Student: One residue on this target catches my eye, an arginine on a helix that two of the binder's glutamates reach at once in the starting model. The target is Spt5 from Archaea, a transcription elongation factor, possibly shown here as a single domain.
The target sequence is: MADEAAQQAIPKSAIFAVKTTANQERSVANLIAMVTRKENLDIRSVLVPEELKGYVLVESPMAEIVEDCIKNIPHAKAVVRGASSITEVQHFLAPKPTVTGISEGDIVELTAGPFKGEKARVKRIDEAKEEITVELSEAMVPIPVTVRGDIVRVLSKEETGAKK
The starting binder, a 76-residue minibinder, is: NYLSEEEMREFLEEFIREAKKAIAEAKANGEEEARFEVKASGLGVEVIFFLKIGGPEEKKLQKYVLQILALFRRNQ

The predicted pose of the binder on its target:
């Protein structure tokens, strides 16, 4: 069994933030792909966060590779200095606080626990405890269920939740 | 939290499926690179991958995607 040799075969890489023009993130990502292929650069992936406008995150062994890649790419402004490792970039990818962004009346989906997959309407939010109280859509009697905010996902906001 | 264990498994499964599809298309088109996207819906992130045909990432798809998924976890 050659299990130890297989465990050490993966070379390290890092994630670097690239500042872009807002709403040009996908255009920049596509151009990164084209330049990477043309110049055979060691860039492996691009992460496009939906909530982090004006940035893309680029996976590569070195920031200098990313800088060389973007030098002629429109709307790619600069590699953000000081964000040169996966640990440092993780703060850009941290999800919203579990109850921030959840409002009363929102429709959510439970992502864990015995009601996983169920849809519910938010009735109360306890920011101090990071908990929400919801009413399940299928209950004959409106029984409130209190869950942690980190096990729900907003499906629709009340202001826009009437659509689709 | 980032993704639940089930959401991470779903991301891994989608990654493998999309990667294999994109690799087949790239080979059919004579391209040296497969490009595909995978969404981590729970985090609101889309990841665009550029896998070189015949490269180490193609040979070790699961290990590669687990490196990327480490970015989605809080330090535990």
């Amino acid at each position: 069994m050659a299990d130890e040799a297989a465990q050490q075969a993966i070379p390290k890489s890092a994630i670097f933030a690239v500042k872009t023009t807002a709403n040009q993130e996908r255009s920049v990502a596509n151009l990164i792909a084209m330049v990477t292929r043309k110049e055979n650069l060691d860039i492996r992936s691009v992460l496009v966060p939906e909530e982090l406008k004006g940035y893309v995150l680029v996976e590569s062994p070195m920031a200098e590779i990313v800088e060389d890649c973007i030098k002629n790419i429109p709307h790619a402004k600069a590699v953000v200095r000081g964000a040169s490792s996966i640990t440092e970039v993780q703060h850009f990818l941290a999800p919203k606080p579990t109850v921030t962004g959840i409002s009363e009346g929102d429709i959510v989906e439970l992502t864990a626990g015995p009601f996983k997959g169920e849809k519910a309407r938010v009735k109360r939010i306890d920011e101090a405890k990071e908990e929400i109280t919801v009413e399940l859509s299928e209950a004959m009697v409106p029984i409130p269920v209190t869950v942690r905010g980190d096990i729900v996902r907003v499906l629709s906001k009340e202001e826009t939740g009437a659509k689709k | 939290n980032y993704l639940s264990e089930e959401e991470m498994r779903e991301f891994l499964e989608e990654f493998i499926r999309e990667a294999k599809k994109a690799i087949a298309e790239a080979k059919a088109n004579g391209e040296e690179e497969a490009r595909f996207e995978v969404k981590a819906s729970g985090l609101g992130v889309e990841v665009i991958f550029f896998l070189k045909i015949g490269g180490p990432e193609e040979k070790k798809l699961q290990k590669y995607v687990l490196q990327i998924l480490a970015l989605f976890r809080r330090n535990q």
What is that arginine's setting?

Tutor: It is the target's Arg26, and the binder's Glu37 and Glu46 both form salt bridges with it. Beside it runs the target's strand from Arg44 to Pro49, which the binder's strand 2 pairs with, backbone to backbone. The binder's helix 2 covers a greasier area around the target's Ile15, Leu47 and Ile86. Structures and outcomes here are all computed; nobody has measured this binding.

Student: Take Lys39 to Phe first, on strand 1 of the binder. Is the variant a stronger binder than the current lead, which is still the starting design, or a weaker one?

Tutor: Neither; it is predicted to bind equivalently, so the lead stays as it is. Lys39 has no lasting contact with the target, while Phe39 rests against the target's Glu50. Elsewhere, Arg35 gains a hydrogen bond to Asn30. One new contact at the rim may simply be worth little.

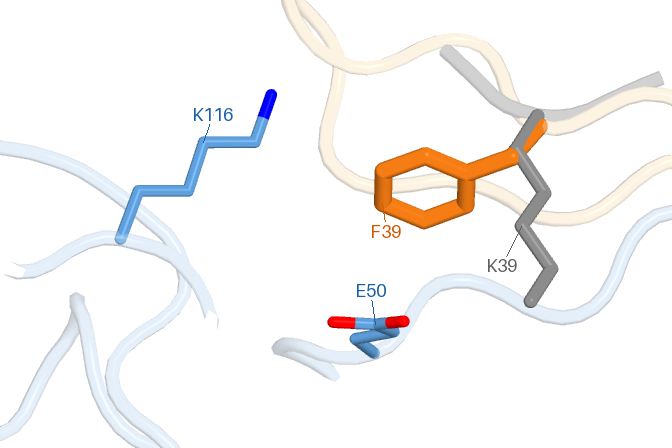
Lys39 to Phe, with the old side chain in gray, the new one in orange and the target's Glu50 and Lys116 in blue. The close-ups each come from a single predicted structure, whose polar contacts are dashed; the text counts only contacts that most of the models share.

Student: The next step makes Lys39 to Phe again, together with Ile68 to Phe on helix 2. How does predicted affinity change?

Tutor: It is predicted to rise, and this double mutant becomes the current lead. Ile68 only grazes the target's Ser45 and Glu59, whereas Phe68 packs against Leu47 and Glu59. The binder also shifts, and Tyr2 picks up a hydrogen bond to Gln90. Since Phe39 alone changes little, the gain probably depends on Phe68, whose larger hydrophobic surface can cover more of Leu47. Phe68 without Phe39 is untested, though.

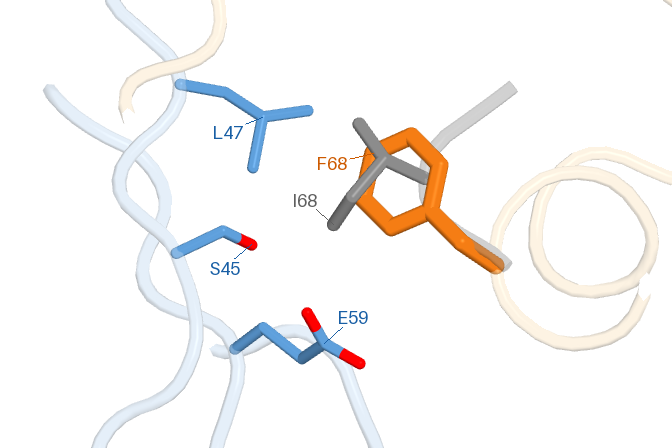
Ile68 to Phe, beside the target's Ser45, Leu47 and Glu59.

Student: Now Lys60 to Tyr, in the loop before helix 2. How does it compare with the current lead in affinity for the target?

Tutor: It matches the lead closely in the predictions, and the lead is kept. Lys60 makes only slight contact with the target's Gln8 and Ile10. Tyr60 lies against Ala5, Ala6 and Ala9, and the binder moves a little, bringing Pro56 and Lys63 onto the same alanines. The added contacts bring no predicted gain, and the model doesn't show why.

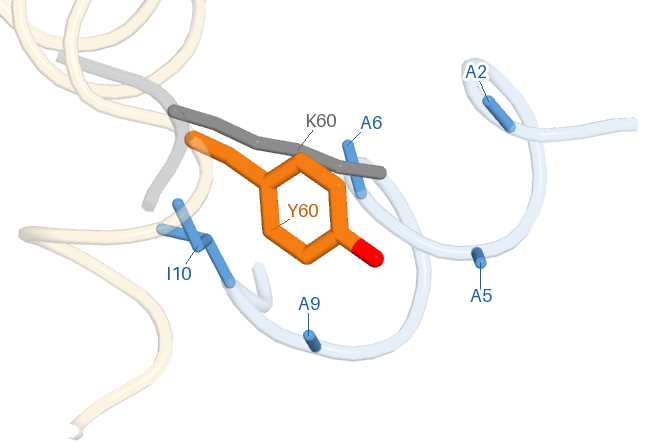
Lys60 to Tyr, near the target's Ala2, Ala5, Ala6, Ala9 and Ile10.

Student: Next, a pair: Glu31 to Arg, in a loop, and Phe68 to Val. Stronger than the current lead, or weaker?

Tutor: Weaker, by a large predicted margin, so neither mutation is carried forward. Arg31 sits close to the target's Arg37, and two positive charges should repel. Val68 loses the contacts Phe68 has with Leu47 and Glu59, and Tyr2's hydrogen bond to Gln90 goes too. Either mutation could plausibly hurt; made together, they can't be told apart.

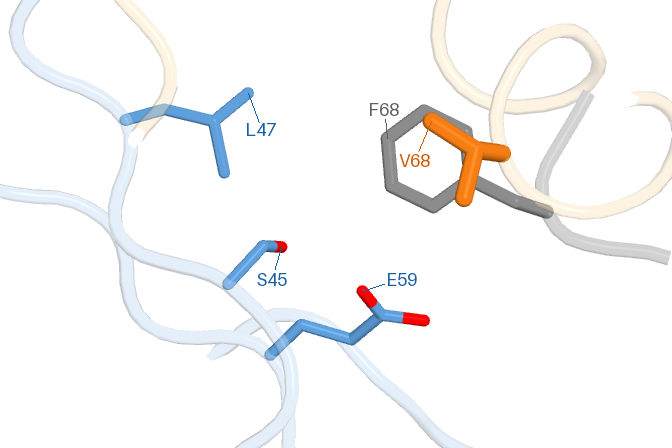
Phe68 to Val, beside the target's Ser45, Leu47 and Glu59.

Student: Then Phe72 to Met, near the end of helix 2. What happens to predicted affinity?

Tutor: It falls sharply, and the lead stands. Phe72 packs on the target's Leu47 and Ile86. With Met72 the model never settles on a reliable placement, so there are no new contacts to read. Both side chains are hydrophobic, so polarity doesn't account for the drop, and I'd leave the cause open.

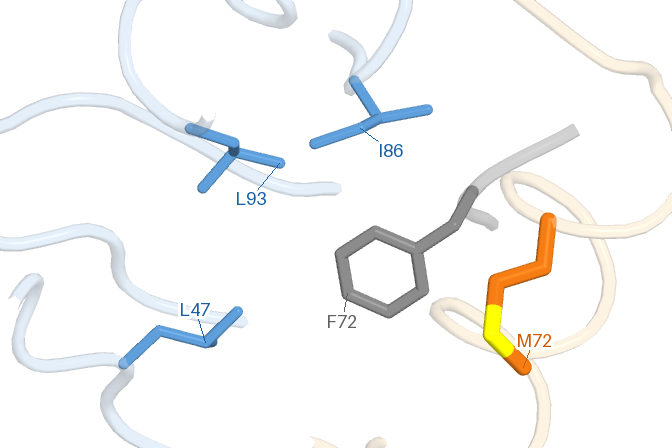
Phe72 to Met, near the target's Leu47, Ile86 and Leu93.

Student: On strand 2, Phe50 to Tyr. How does that variant compare with the current lead?

Tutor: Its predicted affinity is about the same, and Phe50 remains in the lead. Phe50 touches the target's Ala33, Ile43, Arg44, Ser45 and Val46, and its backbone pairs with Arg44. Tyr50 keeps nearly all of this, losing only the side-chain contact with Arg44. The two rings are similar in size, which probably explains the small effect.

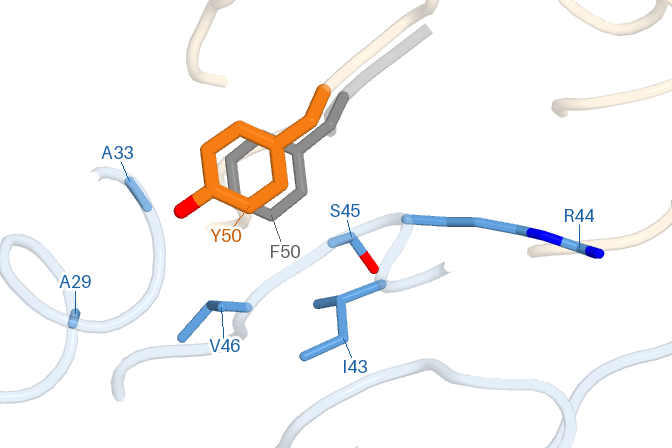
Phe50 to Tyr, among the target's Ala29, Ala33, Ile43, Arg44, Ser45 and Val46.

Student: Back towards that arginine: Glu46 to Phe. Stronger or weaker than the current lead?

Tutor: Much weaker, as predicted, so Glu46 stays. In the current lead its steady contact is backbone pairing with the target's Val48, though in the starting model it also bridges to Arg26. Phe46 leaves the model without a dependable placement. A likely reason is that phenylalanine has no negative charge to offer Arg26.

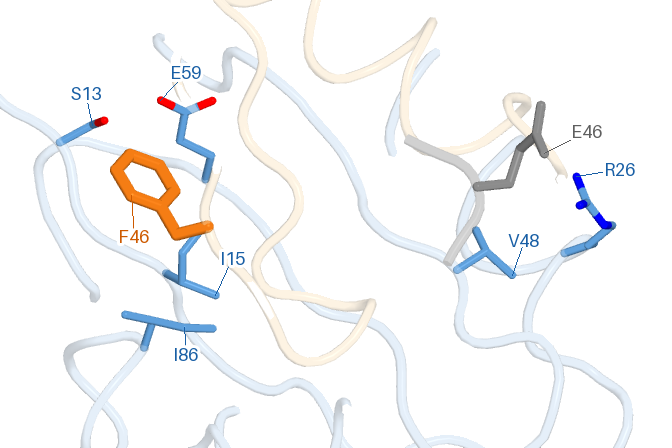
Glu46 to Phe, near the target's Ser13, Ile15, Arg26, Val48, Glu59 and Ile86.

Student: And Phe50 to Ile? How does predicted affinity respond?

Tutor: It rises, and Ile50 joins the current lead. The backbone pairing with the target's Arg44 survives. The side chain now touches just Ala33 and Thr36, fewer residues than Phe50 reaches, so counting neighbors doesn't explain the gain. Perhaps a smaller, purely hydrophobic side chain suits this spot better than a ring.

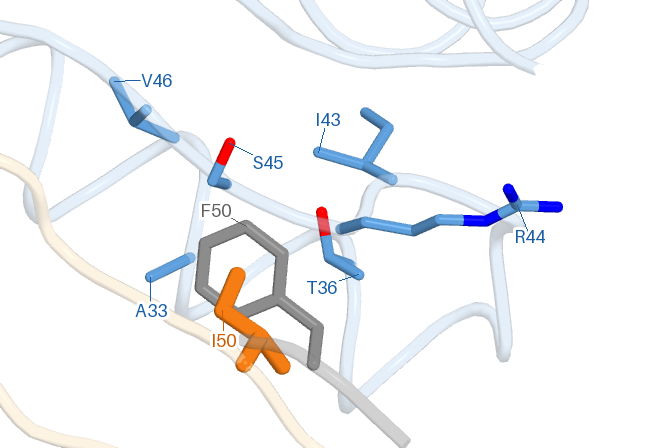
Phe50 to Ile, near the target's Ala33, Thr36, Ile43, Arg44, Ser45 and Val46.

Student: This step makes four mutations: Val47 to Tyr, Phe49 to Tyr, Lys60 to Met and Gln67 to Trp. How does the variant compare with the current lead?

Tutor: It falls far short in predicted affinity, and all four are dropped. In the lead, Val47 packs on the target's Leu47, Phe49 on Ser45, and helix 2's Gln67 hydrogen-bonds through its side chain to the backbone of Ile10. Lys60 contributes little. The variant has no trustworthy placement. Tryptophan can't replace glutamine's amide, which may matter, but the four mutations can't be separated.

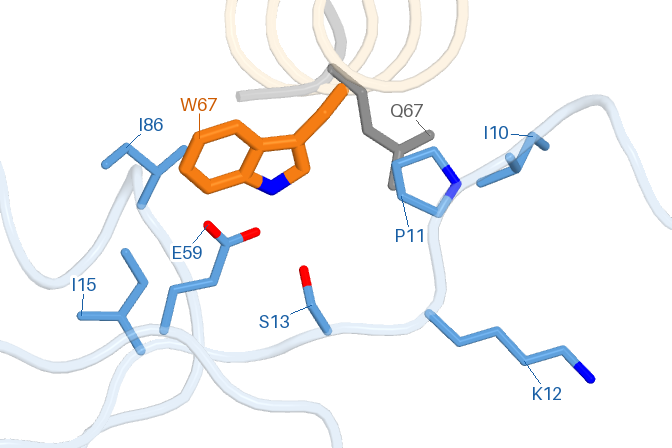
Gln67 to Trp, near the target's Ile10, Pro11, Lys12, Ser13, Ile15, Glu59 and Ile86.

Student: Another four: Ile50 to Glu, Lys60 to Leu, Phe68 to Asn and Leu71 to Tyr. Stronger or weaker?

Tutor: Far weaker, according to the predictions, and the lead is unchanged. Ile50 packs on the target's Ala33 and Thr36, Phe68 on Leu47, and Leu71 on Ile15 and Glu59; Lys60 again does little. Once more the model finds no reliable arrangement. Glu50 and Asn68 put a charge and a polar group where hydrophobic side chains sit, a plausible cause, though no single mutation can be blamed.

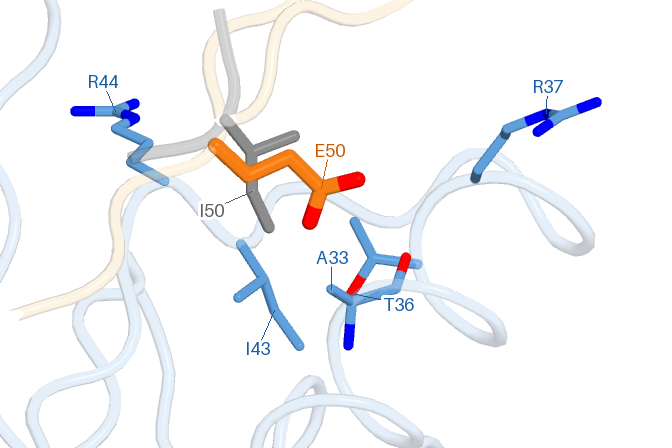
Ile50 to Glu, near the target's Ala33, Thr36, Arg37, Ile43 and Arg44.

Student: Now Glu46 to Asp with Phe68 to Ile. What is the change in predicted affinity?

Tutor: It falls, though less drastically, and neither mutation is kept. Asp46 still bridges to the target's Arg26 and still pairs with Val48. Ile68 only brushes Ser45 and Glu59, while Phe68 packs on Leu47. Gln67's hydrogen bond to Ile10 also disappears. The smaller side chain at 68 is the likelier culprit, but Asp46 isn't tested alone.

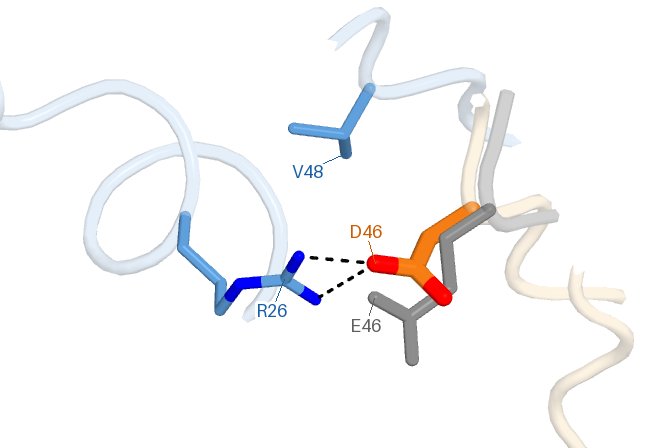
Glu46 to Asp, facing the target's Arg26 and Val48.

Student: At the end of helix 2, Phe72 to His and Arg73 to Asp together. How does the pair compare with the current lead?

Tutor: It is predicted to bind far less well, so both are rejected. Phe72 packs on the target's Ile15, Leu47 and Leu93; His72 makes only faint contact with Ile86, and the binder shifts. Residue 73 has no lasting contact before or after. A more polar ring in a greasy area is a reasonable suspect, yet Asp73 could contribute as well.

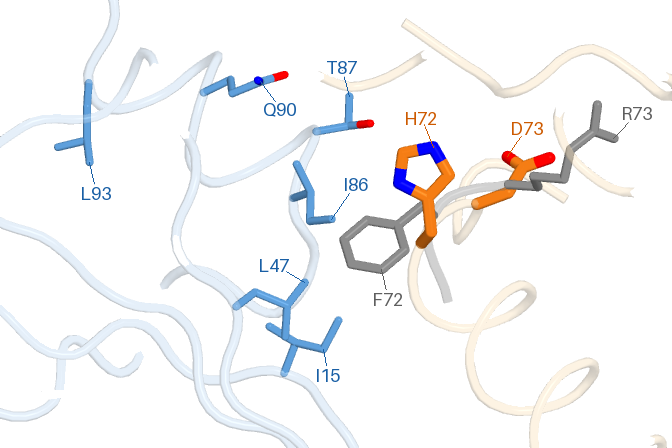
Phe72 to His and Arg73 to Asp, near the target's Ile15, Leu47, Ile86, Thr87, Gln90 and Leu93.

Student: Then try Arg73 to Leu by itself. Stronger than the current lead, or weaker?

Tutor: Much weaker in the predictions, and Arg73 is retained. That is surprising, because neither Arg73 nor Leu73 holds a steady contact with the target. Other contacts do change: Val45 leaves Val48, and Gln67 loses its hydrogen bond to Ile10. Why position 73 should cause this isn't visible in the model. It does mean that residue 73 may matter in the previous pair.

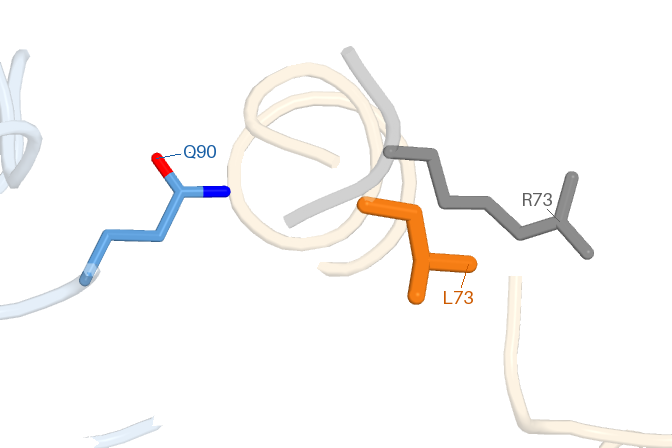
Arg73 to Leu, near the target's Gln90.

Student: On strand 1, Glu33 to Thr. How does predicted affinity change?

Tutor: It rises, and Thr33 enters the current lead. Glu33 packs on the target's Arg37 without a salt bridge. Thr33 hydrogen-bonds to Arg37, with its backbone also taking part. Arg35 gains a hydrogen bond to Asn30, while Lys52 loses one to Asn40. The new hydrogen bonds may outweigh the charge given up.

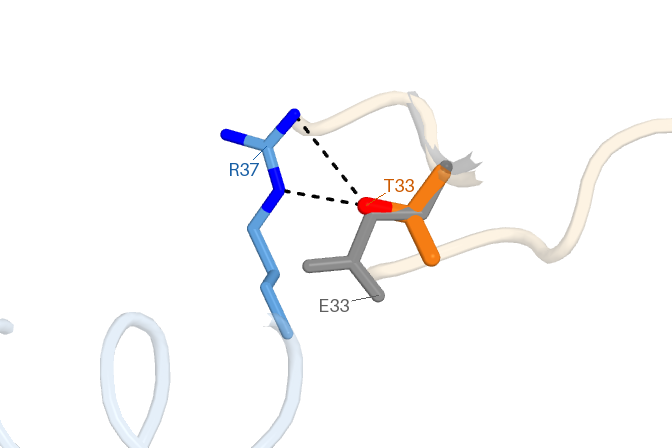
Glu33 to Thr, beside the target's Arg37.

Student: Near the start of the chain, Tyr2 to Gln. How does it compare with the current lead?

Tutor: The two are predicted to be closely matched, so Tyr2 stays. Tyr2 packs on the target's Gln90, and Gln2 lies against Ala94 instead. One modest contact replaces another, which would fit a position that tolerates change.

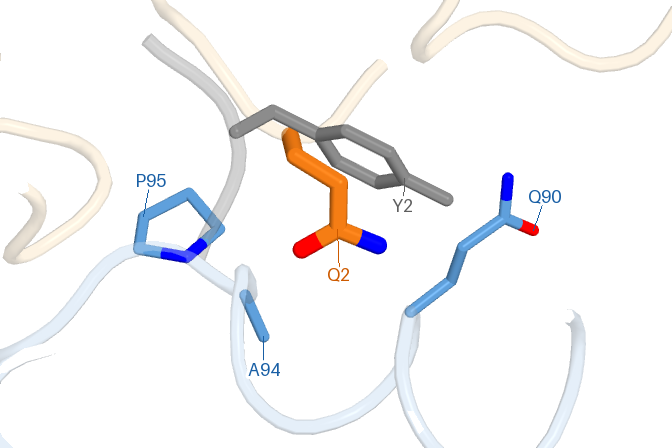
Tyr2 to Gln, near the target's Gln90, Ala94 and Pro95.

Student: Four at once: Met8 to Glu and Leu12 to Ile on helix 1, Val45 to Ile on strand 2, and Phe72 to Leu. Stronger or weaker?

Tutor: Stronger, by prediction, and all four are adopted. Positions 8 and 12 don't touch the target before or after. Val45 packs on the target's Leu47 and Pro49, and Ile45 adds Leu93. Leu72 keeps only light contact with Ile15, Leu47 and Leu93, where Phe72 packs firmly. Ile45's extra hydrophobic bulk may help, but the gain belongs to the set, since none of the four is tested alone.

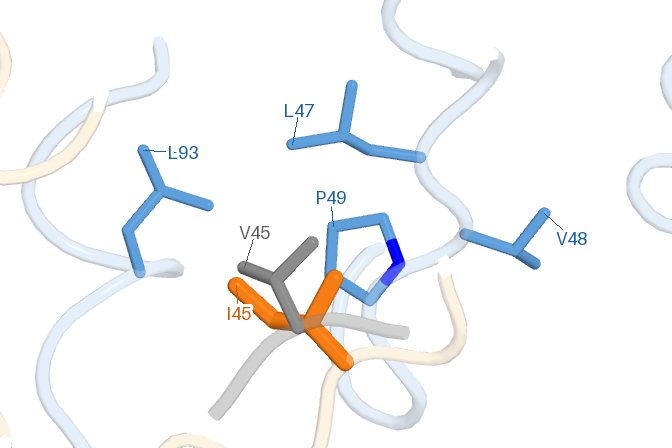
Val45 to Ile, near the target's Leu47, Val48, Pro49 and Leu93.

Student: Where does that leave the best design?

Tutor: With that last variant, which is predicted to bind far better than the starting design.
Its sequence is: NYLSEEEEREFIEEFIREAKKAIAEAKANGEETARFEVFASGLGIEVIFILKIGGPEEKKLQKYVLQFLALLRRNQ

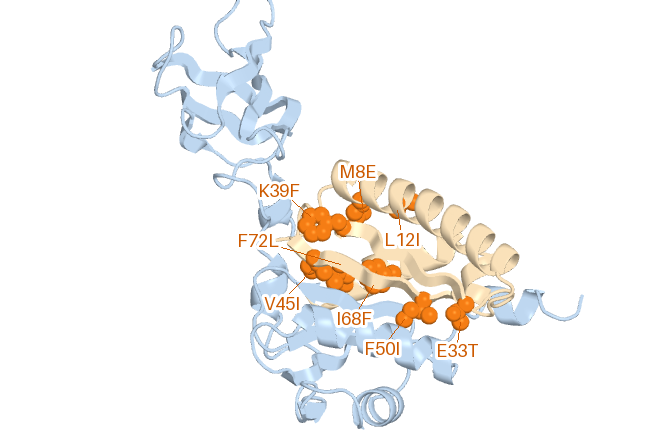
The whole final complex, with the target in pale blue, the binder in pale orange and the side chains that differ from the start as orange spheres.

Student: So what does this target want from a binder?

Tutor: The predictions favor a strand that pairs with the target's Arg44 to Pro49 edge, backed by a hydrophobic helix. On the strand, position 46 favors glutamate, facing Arg26: phenylalanine there is predicted to be very costly, and aspartate is unresolved. Position 50 favors a compact hydrophobic residue, isoleucine over phenylalanine or tyrosine, and glutamate looks risky. Val47 and Phe49 are best left alone, since replacing both with tyrosine features in a failed set. Isoleucine at 45 looks promising but comes as part of a group.

On helix 2, position 68 favors phenylalanine against Leu47; valine, isoleucine and asparagine all appear in weaker variants, though always with other mutations. Leu71, against Ile15 and Glu59, and Gln67, bonded to Ile10 in several models, are also sensible to keep. Position 72 is delicate: methionine alone is predicted to be poor, histidine fares badly in a pair, and leucine is accepted only within a favorable set. Arg73 is worth keeping even though its role is unexplained.

Around Arg37, threonine at 33 is favored, and the final model shows Glu31 in a salt bridge with the same arginine, so adding positive charge there seems unwise. Positions 2, 39 and 60 tolerate the single changes tried, so they are weaker places to look for gains. The broader lesson is that new contacts alone don't guarantee better predicted binding; the kind of side chain and its place in the interface matter too.